# Side-chain swaps in a nanobody against a translation initiation factor

The target was a translation initiation factor from the Bacteroidota/Chlorobiota group, possibly a single domain of it.

Target sequence: MVSKSHLDAMVTLKVRFEKKGRRGKGVTVVSGFHHTREDLESLARKLKSTCGAGGTVKNETIEIQGDHREKVKALLADMGFNVGK

Starting nanobody, numbered sequentially rather than by an antibody scheme: QVQLQESGGGLVQPGGSLRLSCAASGSIFRIFAMGWYRQAPGKQREQVATIYSNGRTEYADSVKGRFTISRDNAKNTVYLQMNSLKPEDTAVYYCNALIIDSSGKFYLSWGQGTQVTVSS

Predicted complex (target, then binder):
Amino acid sequence: MVSKSHLDAMVTLKVRFEKKGRRGKGVTVVSGFHHTREDLESLARKLKSTCGAGGTVKNETIEIQGDHREKVKALLADMGFNVGK
Amino acid sequence: QVQLQESGGGLVQPGGSLRLSCAASGSIFRIFAMGWYRQAPGKQREQVATIYSNGRTEYADSVKGRFTISRDNAKNTVYLQMNSLKPEDTAVYYCNALIIDSSGKFYLSWGQGTQVTVSS
Repeated sequence: MVSKSHLDAMVTLKVRFEKKGRRGKGVTVVSGFHHTREDLESLARKLKSTCGAGGTVKNETIEIQGDHREKVKALLADMGFNVGK
Repeated sequence: QVQLQESGGGLVQPGGSLRLSCAASGSIFRIFAMGWYRQAPGKQREQVATIYSNGRTEYADSVKGRFTISRDNAKNTVYLQMNSLKPEDTAVYYCNALIIDSSGKFYLSWGQGTQVTVSS
């Protein structure tokens, strides 16, 4: 379904994990946006709420504290985004 | 609930032009992106053009230089200007939008489609 679903998705995003120096600490980073800050803030609120984690909009990306890659990918797909491999 | 309504389709000769419109209405908080897809008989639906909220546009290679997507943010309306039409452009054209509704739910909404037929 992913190969066919990609043809219907209008926005493709990437999700990665970035270590932040301390042992086991890091952030889940969502990128690939071509949107206003207001739109990113709206999406960030939903992602933070669903993950139960803090986060921020930074330089056209969304950072969520901790490693939430699988949950974030699933939520973005349910919202109608395509998530790149 | 959000509804998308296309208009402007029809029958046109090769080399002609059409302008499609798509208006979004209903319980809209934000529109994340709007665009056009098309589906010809026996083929998969394909992206035609997308316009993002920062104004960036993207086009399928097959329509670059001939089609132009634009929007009127005040009216939540997207347009597709189609020039130099070819028989291969014959398809049902669908408007879509990635929307945040007034309850905060994200979803992809689709119009019902408008037929474009390019034939002598």

Every structure and outcome here was predicted by computer, and none was measured in an assay.

## Ser53Asp, Leu98Val and Tyr107Trp

With aspartate in place of the binder's Ser53 (CDR2), valine in place of Leu98 and tryptophan in place of Tyr107 (both CDR3), predicted recognition of the target was poorer. No reliable complex emerged. Ser53 had hydrogen-bonded to target Asp39, which might repel another carboxylate, but no single swap could be blamed.

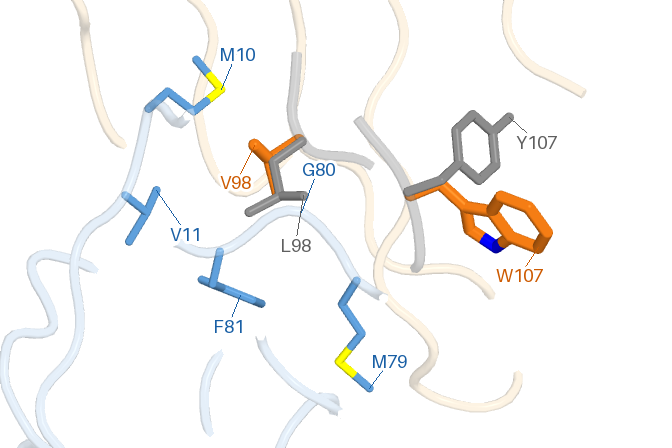
Leu98Val and Tyr107Trp, overlaid on the earlier pose near target Val11, Met79 and Phe81, with old side chains gray, new ones orange and target residues blue. Each close-up shows one of several predicted models, with close polar atoms joined by dashes; some don't hold up in repeat predictions, and the text doesn't count them.

## Asn54Arg

Arginine in place of Asn54, in CDR2, made predicted binding weaker. Asparagine had rested against target His34 and His35, where the longer, charged arginine may have fitted poorly; its placement was uncertain.

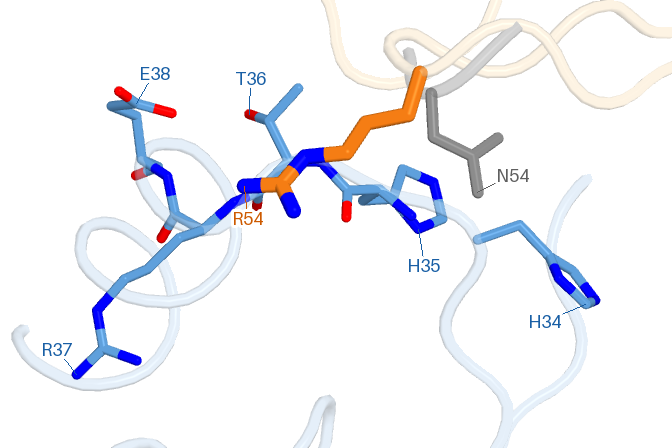
Asn54Arg, overlaid on the earlier pose near target His34 and His35.

## Leu98Asn

When introduced alone, asparagine in place of Leu98 improved predicted binding. Leucine had packed against target Val11 and Phe81, whereas asparagine hydrogen-bonded to the backbone of target Gly80. Satisfying this loop's backbone apparently outweighed the lost hydrophobic packing, including that of binder Leu108 on target Met10. This variant became the working design.

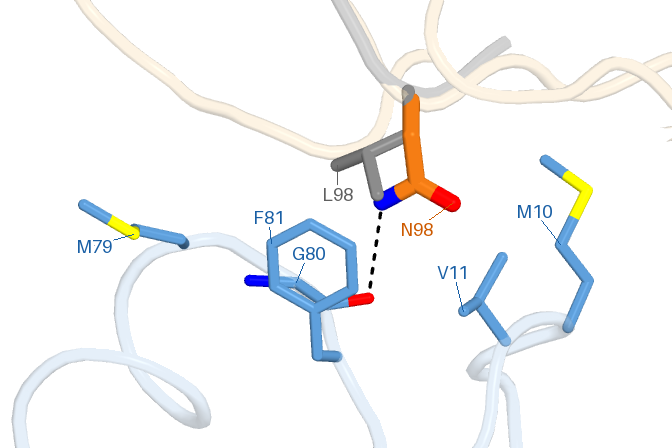
Leu98Asn beside target Val11, Gly80 and Phe81.

## Asn54Arg and Leu108Ile

Carrying arginine in place of Asn54 and isoleucine in place of CDR3's Leu108, this variant was a far worse predicted binder than the working design. Asn54 had shared a backbone hydrogen bond with target His34, while Leu108 only grazed the target. Without a dependable pose, the cause remained unclear.

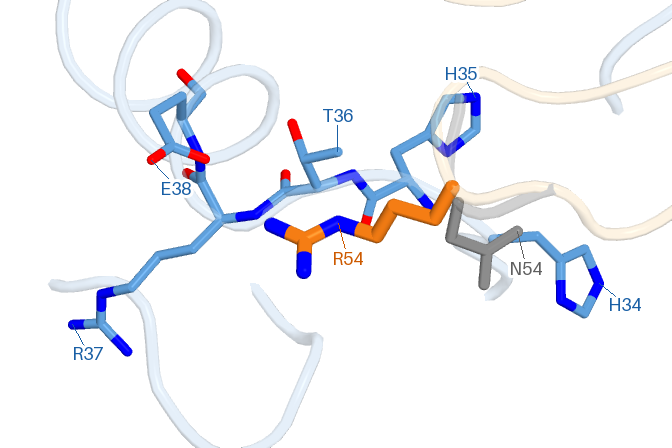
Asn54Arg, superimposed on the earlier pose by target His34 and His35.

## Tyr52Thr

With threonine in place of Tyr52, in CDR2, expected affinity fell sharply. The tyrosine had lain against target Val11, His34 and His35, a span that short threonine probably could not cover. The variant could not be placed with confidence.

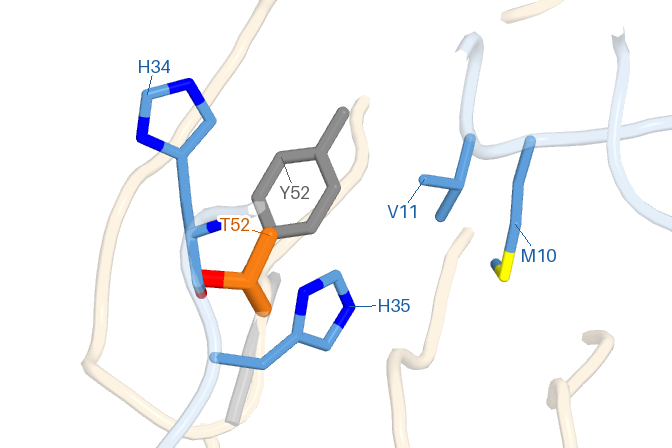
Tyr52Thr near target Val11, His34 and His35.

## Asn54Arg, Ala97Tyr and Phe106Gly

In the variant with arginine in place of Asn54, tyrosine in place of Ala97 and glycine in place of Phe106, predicted recognition was much poorer. In CDR3, Ala97 had only brushed target Met10, whereas Phe106 had packed against target Leu43, Lys46 and Met79. No trustworthy structure showed which change mattered.

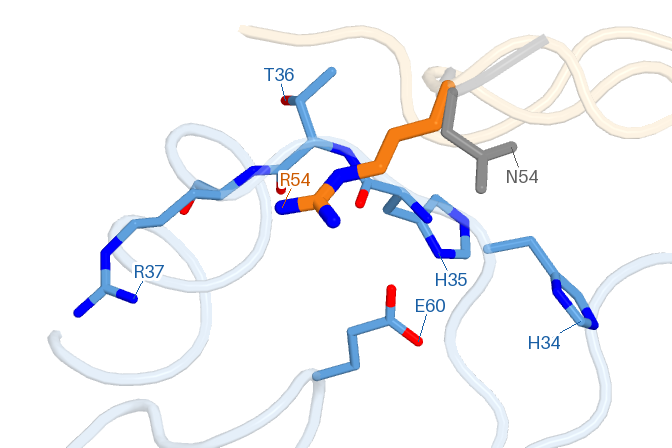
Asn54Arg, laid onto the earlier pose near target His34, His35 and Glu60.

## Tyr52Thr and Asn54Arg

Threonine in place of Tyr52, together with arginine in place of Asn54, made modelled binding weaker. Threonine hydrogen-bonded to the backbone of target His34, and arginine formed a salt bridge with target Glu60. These gains seemingly did not repay the loss of Tyr52's contact with target Val11 and Asn54's backbone bond to His34.

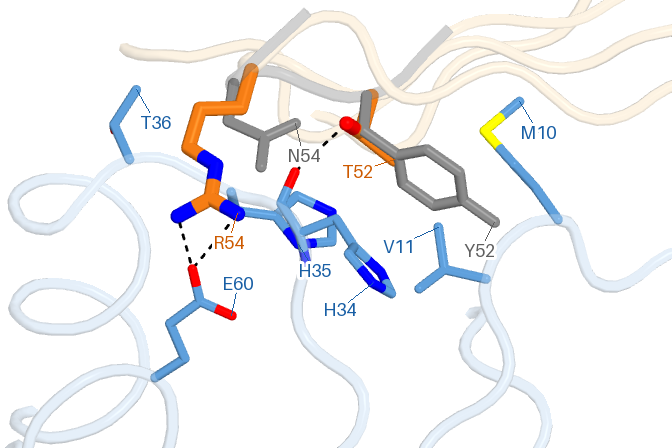
Tyr52Thr and Asn54Arg with target Val11, His34 and Glu60.

## Phe32Leu, Tyr52Thr and Asn54Gly

Introduced together, leucine in place of CDR1's Phe32, threonine in place of Tyr52 and glycine in place of Asn54 impaired predicted binding. Leucine lost the ring's packing on target His35 and Leu43, threonine missed target Val11, and glycine kept only the backbone bond to target His34. Three smaller side chains probably left this surface underfilled.

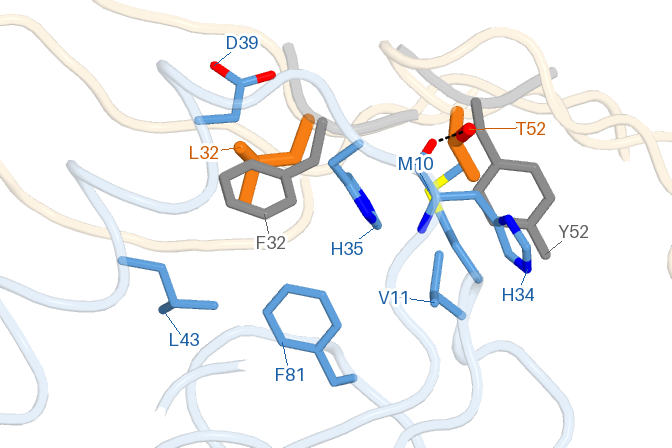
Phe32Leu and Tyr52Thr among target Val11, His35, Leu43 and Phe81.

## Leu108Ile

With only isoleucine in place of Leu108, the variant was a worse predicted binder than the working design. Isoleucine packed on target Met10 and Gly80, which leucine had merely skimmed. However, binder Asn98 lost its hydrogen bond to Gly80 and binder Thr50 left Met10, so the closer packing may have come at other residues' expense.

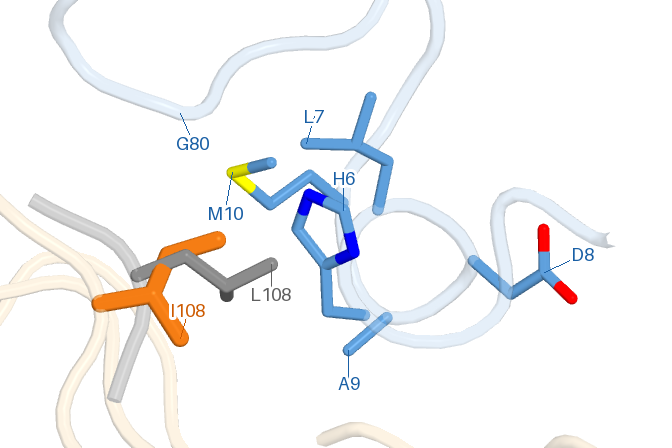
Leu108Ile beside target Met10 and Gly80.

## Phe106Gly

With glycine alone in place of Phe106, expected affinity decreased, and the pose was uncertain. Removing the ring that covered target Leu43, Lys46 and Met79 plausibly cost packing that nothing in this variant replaced.

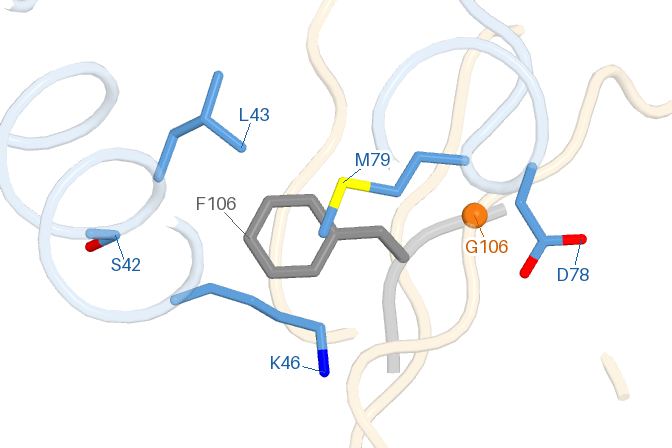
Phe106Gly near target Leu43, Lys46 and Met79.

## Ser53Leu, Asn96Leu and Phe106Leu

With leucine in place of each of Ser53, Asn96 and Phe106, predicted recognition was far poorer. Leucine lacks the hydroxyl that suited Ser53 to bonding with target Asp39 and the Thr36 backbone. Asn96, in CDR3, had touched target Met10. No credible complex was obtained, and the three effects could not be separated.

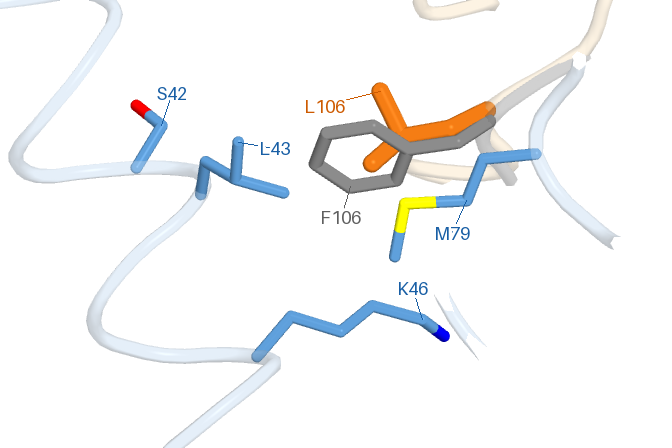
Phe106Leu near target Ser42, Leu43 and Met79.

## Asn54Arg and Ile100Leu

Arginine in place of Asn54, with leucine in place of CDR3's Ile100, made computed binding weaker. Arginine reached target Glu60 and kept the backbone bond to target His34, while either residue at binder position 100 scarcely met target Ser42. Elsewhere, binder Phe32 lost its packing on target Leu43 and Phe81, perhaps outweighing the salt bridge.

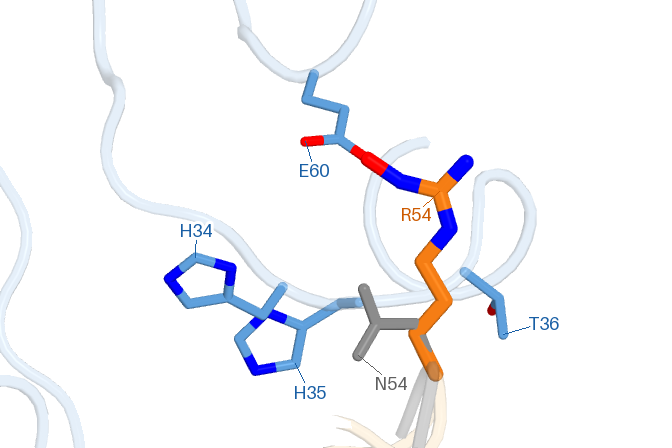
Asn54Arg with target His34, His35 and Glu60.

## Phe106Gly and Leu108Ile

When introduced as a pair, glycine in place of Phe106 and isoleucine in place of Leu108 improved predicted binding, although each alone had impaired it. Glycine gave up the ring's packing, but isoleucine settled against target Ala9, Met10 and Gly80. Binder Tyr52 and Asn98 gained hydrogen bonds to the backbones of target Met10 and Met79, respectively, and binder Arg30 gained a salt bridge with target Glu38.

Glycine's flexibility may have let CDR3 accommodate the branched isoleucine. Both swaps joined Asn98 in the working design.

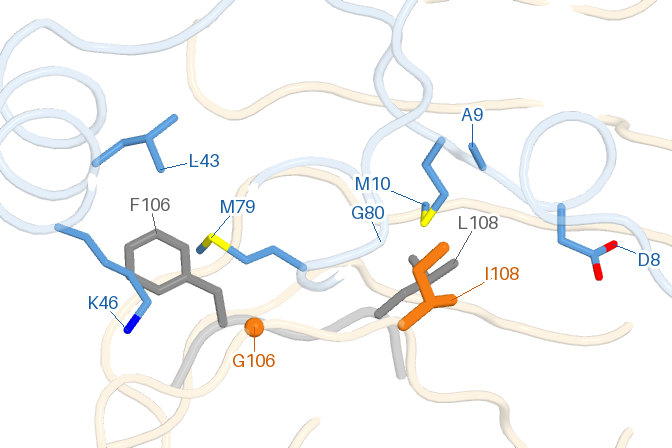
Phe106Gly and Leu108Ile with target Ala9, Met10, Met79 and Gly80.

## Arg30Tyr and Asn54Pro

With tyrosine in place of CDR1's Arg30 and proline in place of Asn54, the variant was a much worse predicted binder than the working design and had no reliable pose. Tyrosine could not reproduce arginine's salt bridges with target Glu38 and Asp39, and proline may have distorted the backbone that bonded to target His34. Either could have contributed.

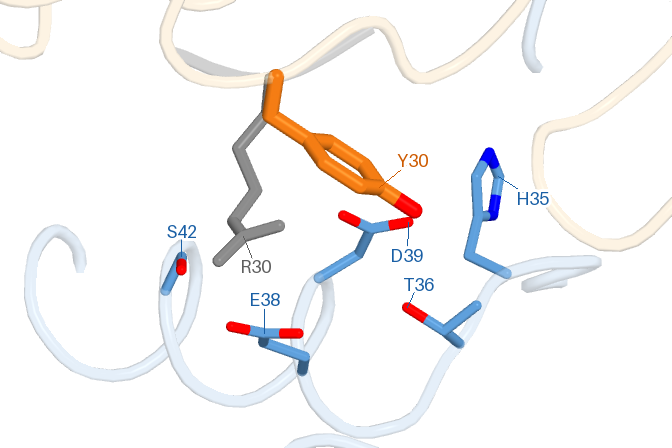
Arg30Tyr, overlaid on the earlier pose near target Glu38, Asp39 and Ser42.

## Phe29Asp, Ala97Tyr and Lys105Arg

With aspartate in place of Phe29 (CDR1), tyrosine in place of Ala97 and arginine in place of Lys105 (CDR3), expected affinity increased. Their own contacts did not explain this: Asp29 and Arg105 had no consistent target partner, and Tyr97, like alanine, only brushed target Met10. Elsewhere, binder Arg30, Tyr37 and Tyr94 gained packing on target Ser42, Asp8 and Val2, respectively, suggesting an indirect effect. All three swaps entered the working design.

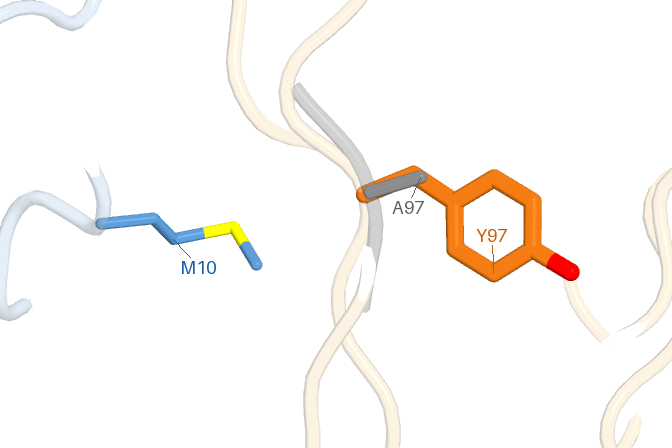
Ala97Tyr beside target Met10.

## Tyr52Thr, Asn54Arg and Ile99Val

In the variant with threonine in place of Tyr52, arginine in place of Asn54 and valine in place of CDR3's Ile99, predicted recognition was poorer. Binder position 99 made no lasting contact either way. Arginine again reached target Glu60, but Tyr52's contacts with target Met10 and Val11 disappeared, as did Asn54's backbone bond to target His34, probably a poor exchange.

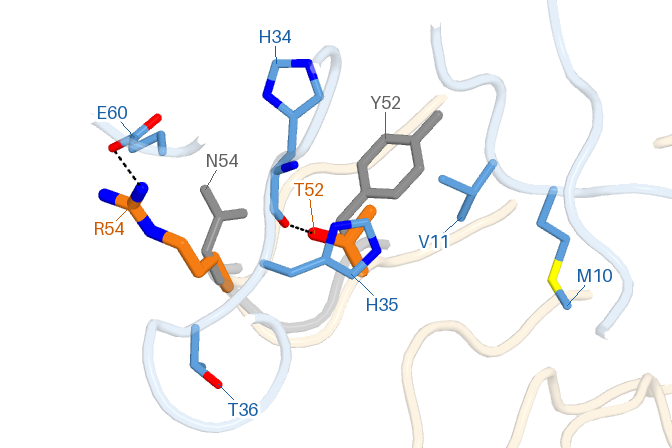
Tyr52Thr and Asn54Arg among target Met10, Val11, His34 and Glu60.

## The final design and the target's preferences

The best design carried Phe29Asp, Ala97Tyr, Leu98Asn, Lys105Arg, Phe106Gly and Leu108Ile. It had a confidently modelled interface and far better predicted binding than the starting nanobody.

Final sequence: QVQLQESGGGLVQPGGSLRLSCAASGSIDRIFAMGWYRQAPGKQREQVATIYSNGRTEYADSVKGRFTISRDNAKNTVYLQMNSLKPEDTAVYYCNYNIIDSSGRGYISWGQGTQVTVSS

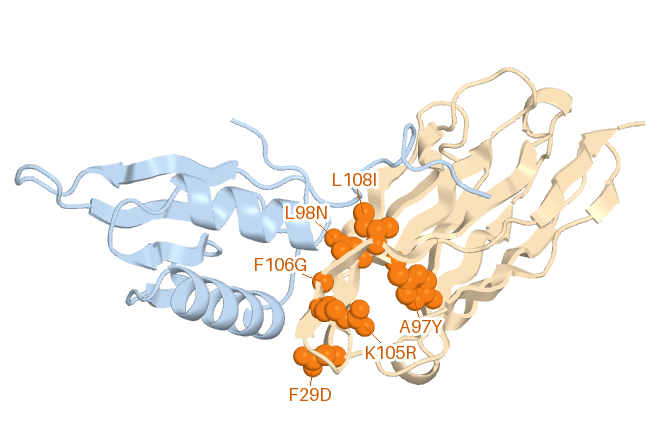
The final complex, with the target pale blue, the binder pale orange and side chains that differ from the start as orange spheres.

The predictions favored keeping CDR1's positive Arg30 against the target's acidic Glu38 and Asp39, and its aromatic Phe32 against target His35 and Phe81. In CDR2, they favored aromatic Tyr52 reaching target Met10, Val11 and His34, small polar Ser53 at target Thr36 and Asp39, and Asn54 beside the two histidines. Of these five, only positions 52 and 54 were tested alone.

In CDR3, they favored polar Asn98 bonding to the backbone of the target's Met79–Gly80 stretch, and hydrophobic Ile108 on target Ala9, Met10 and Gly80, paired with Gly106. They argued against adopting either half of that pair alone, shrinking Tyr52, or putting arginine at position 54, which appeared only in variants with weaker predicted binding, even when it reached target Glu60.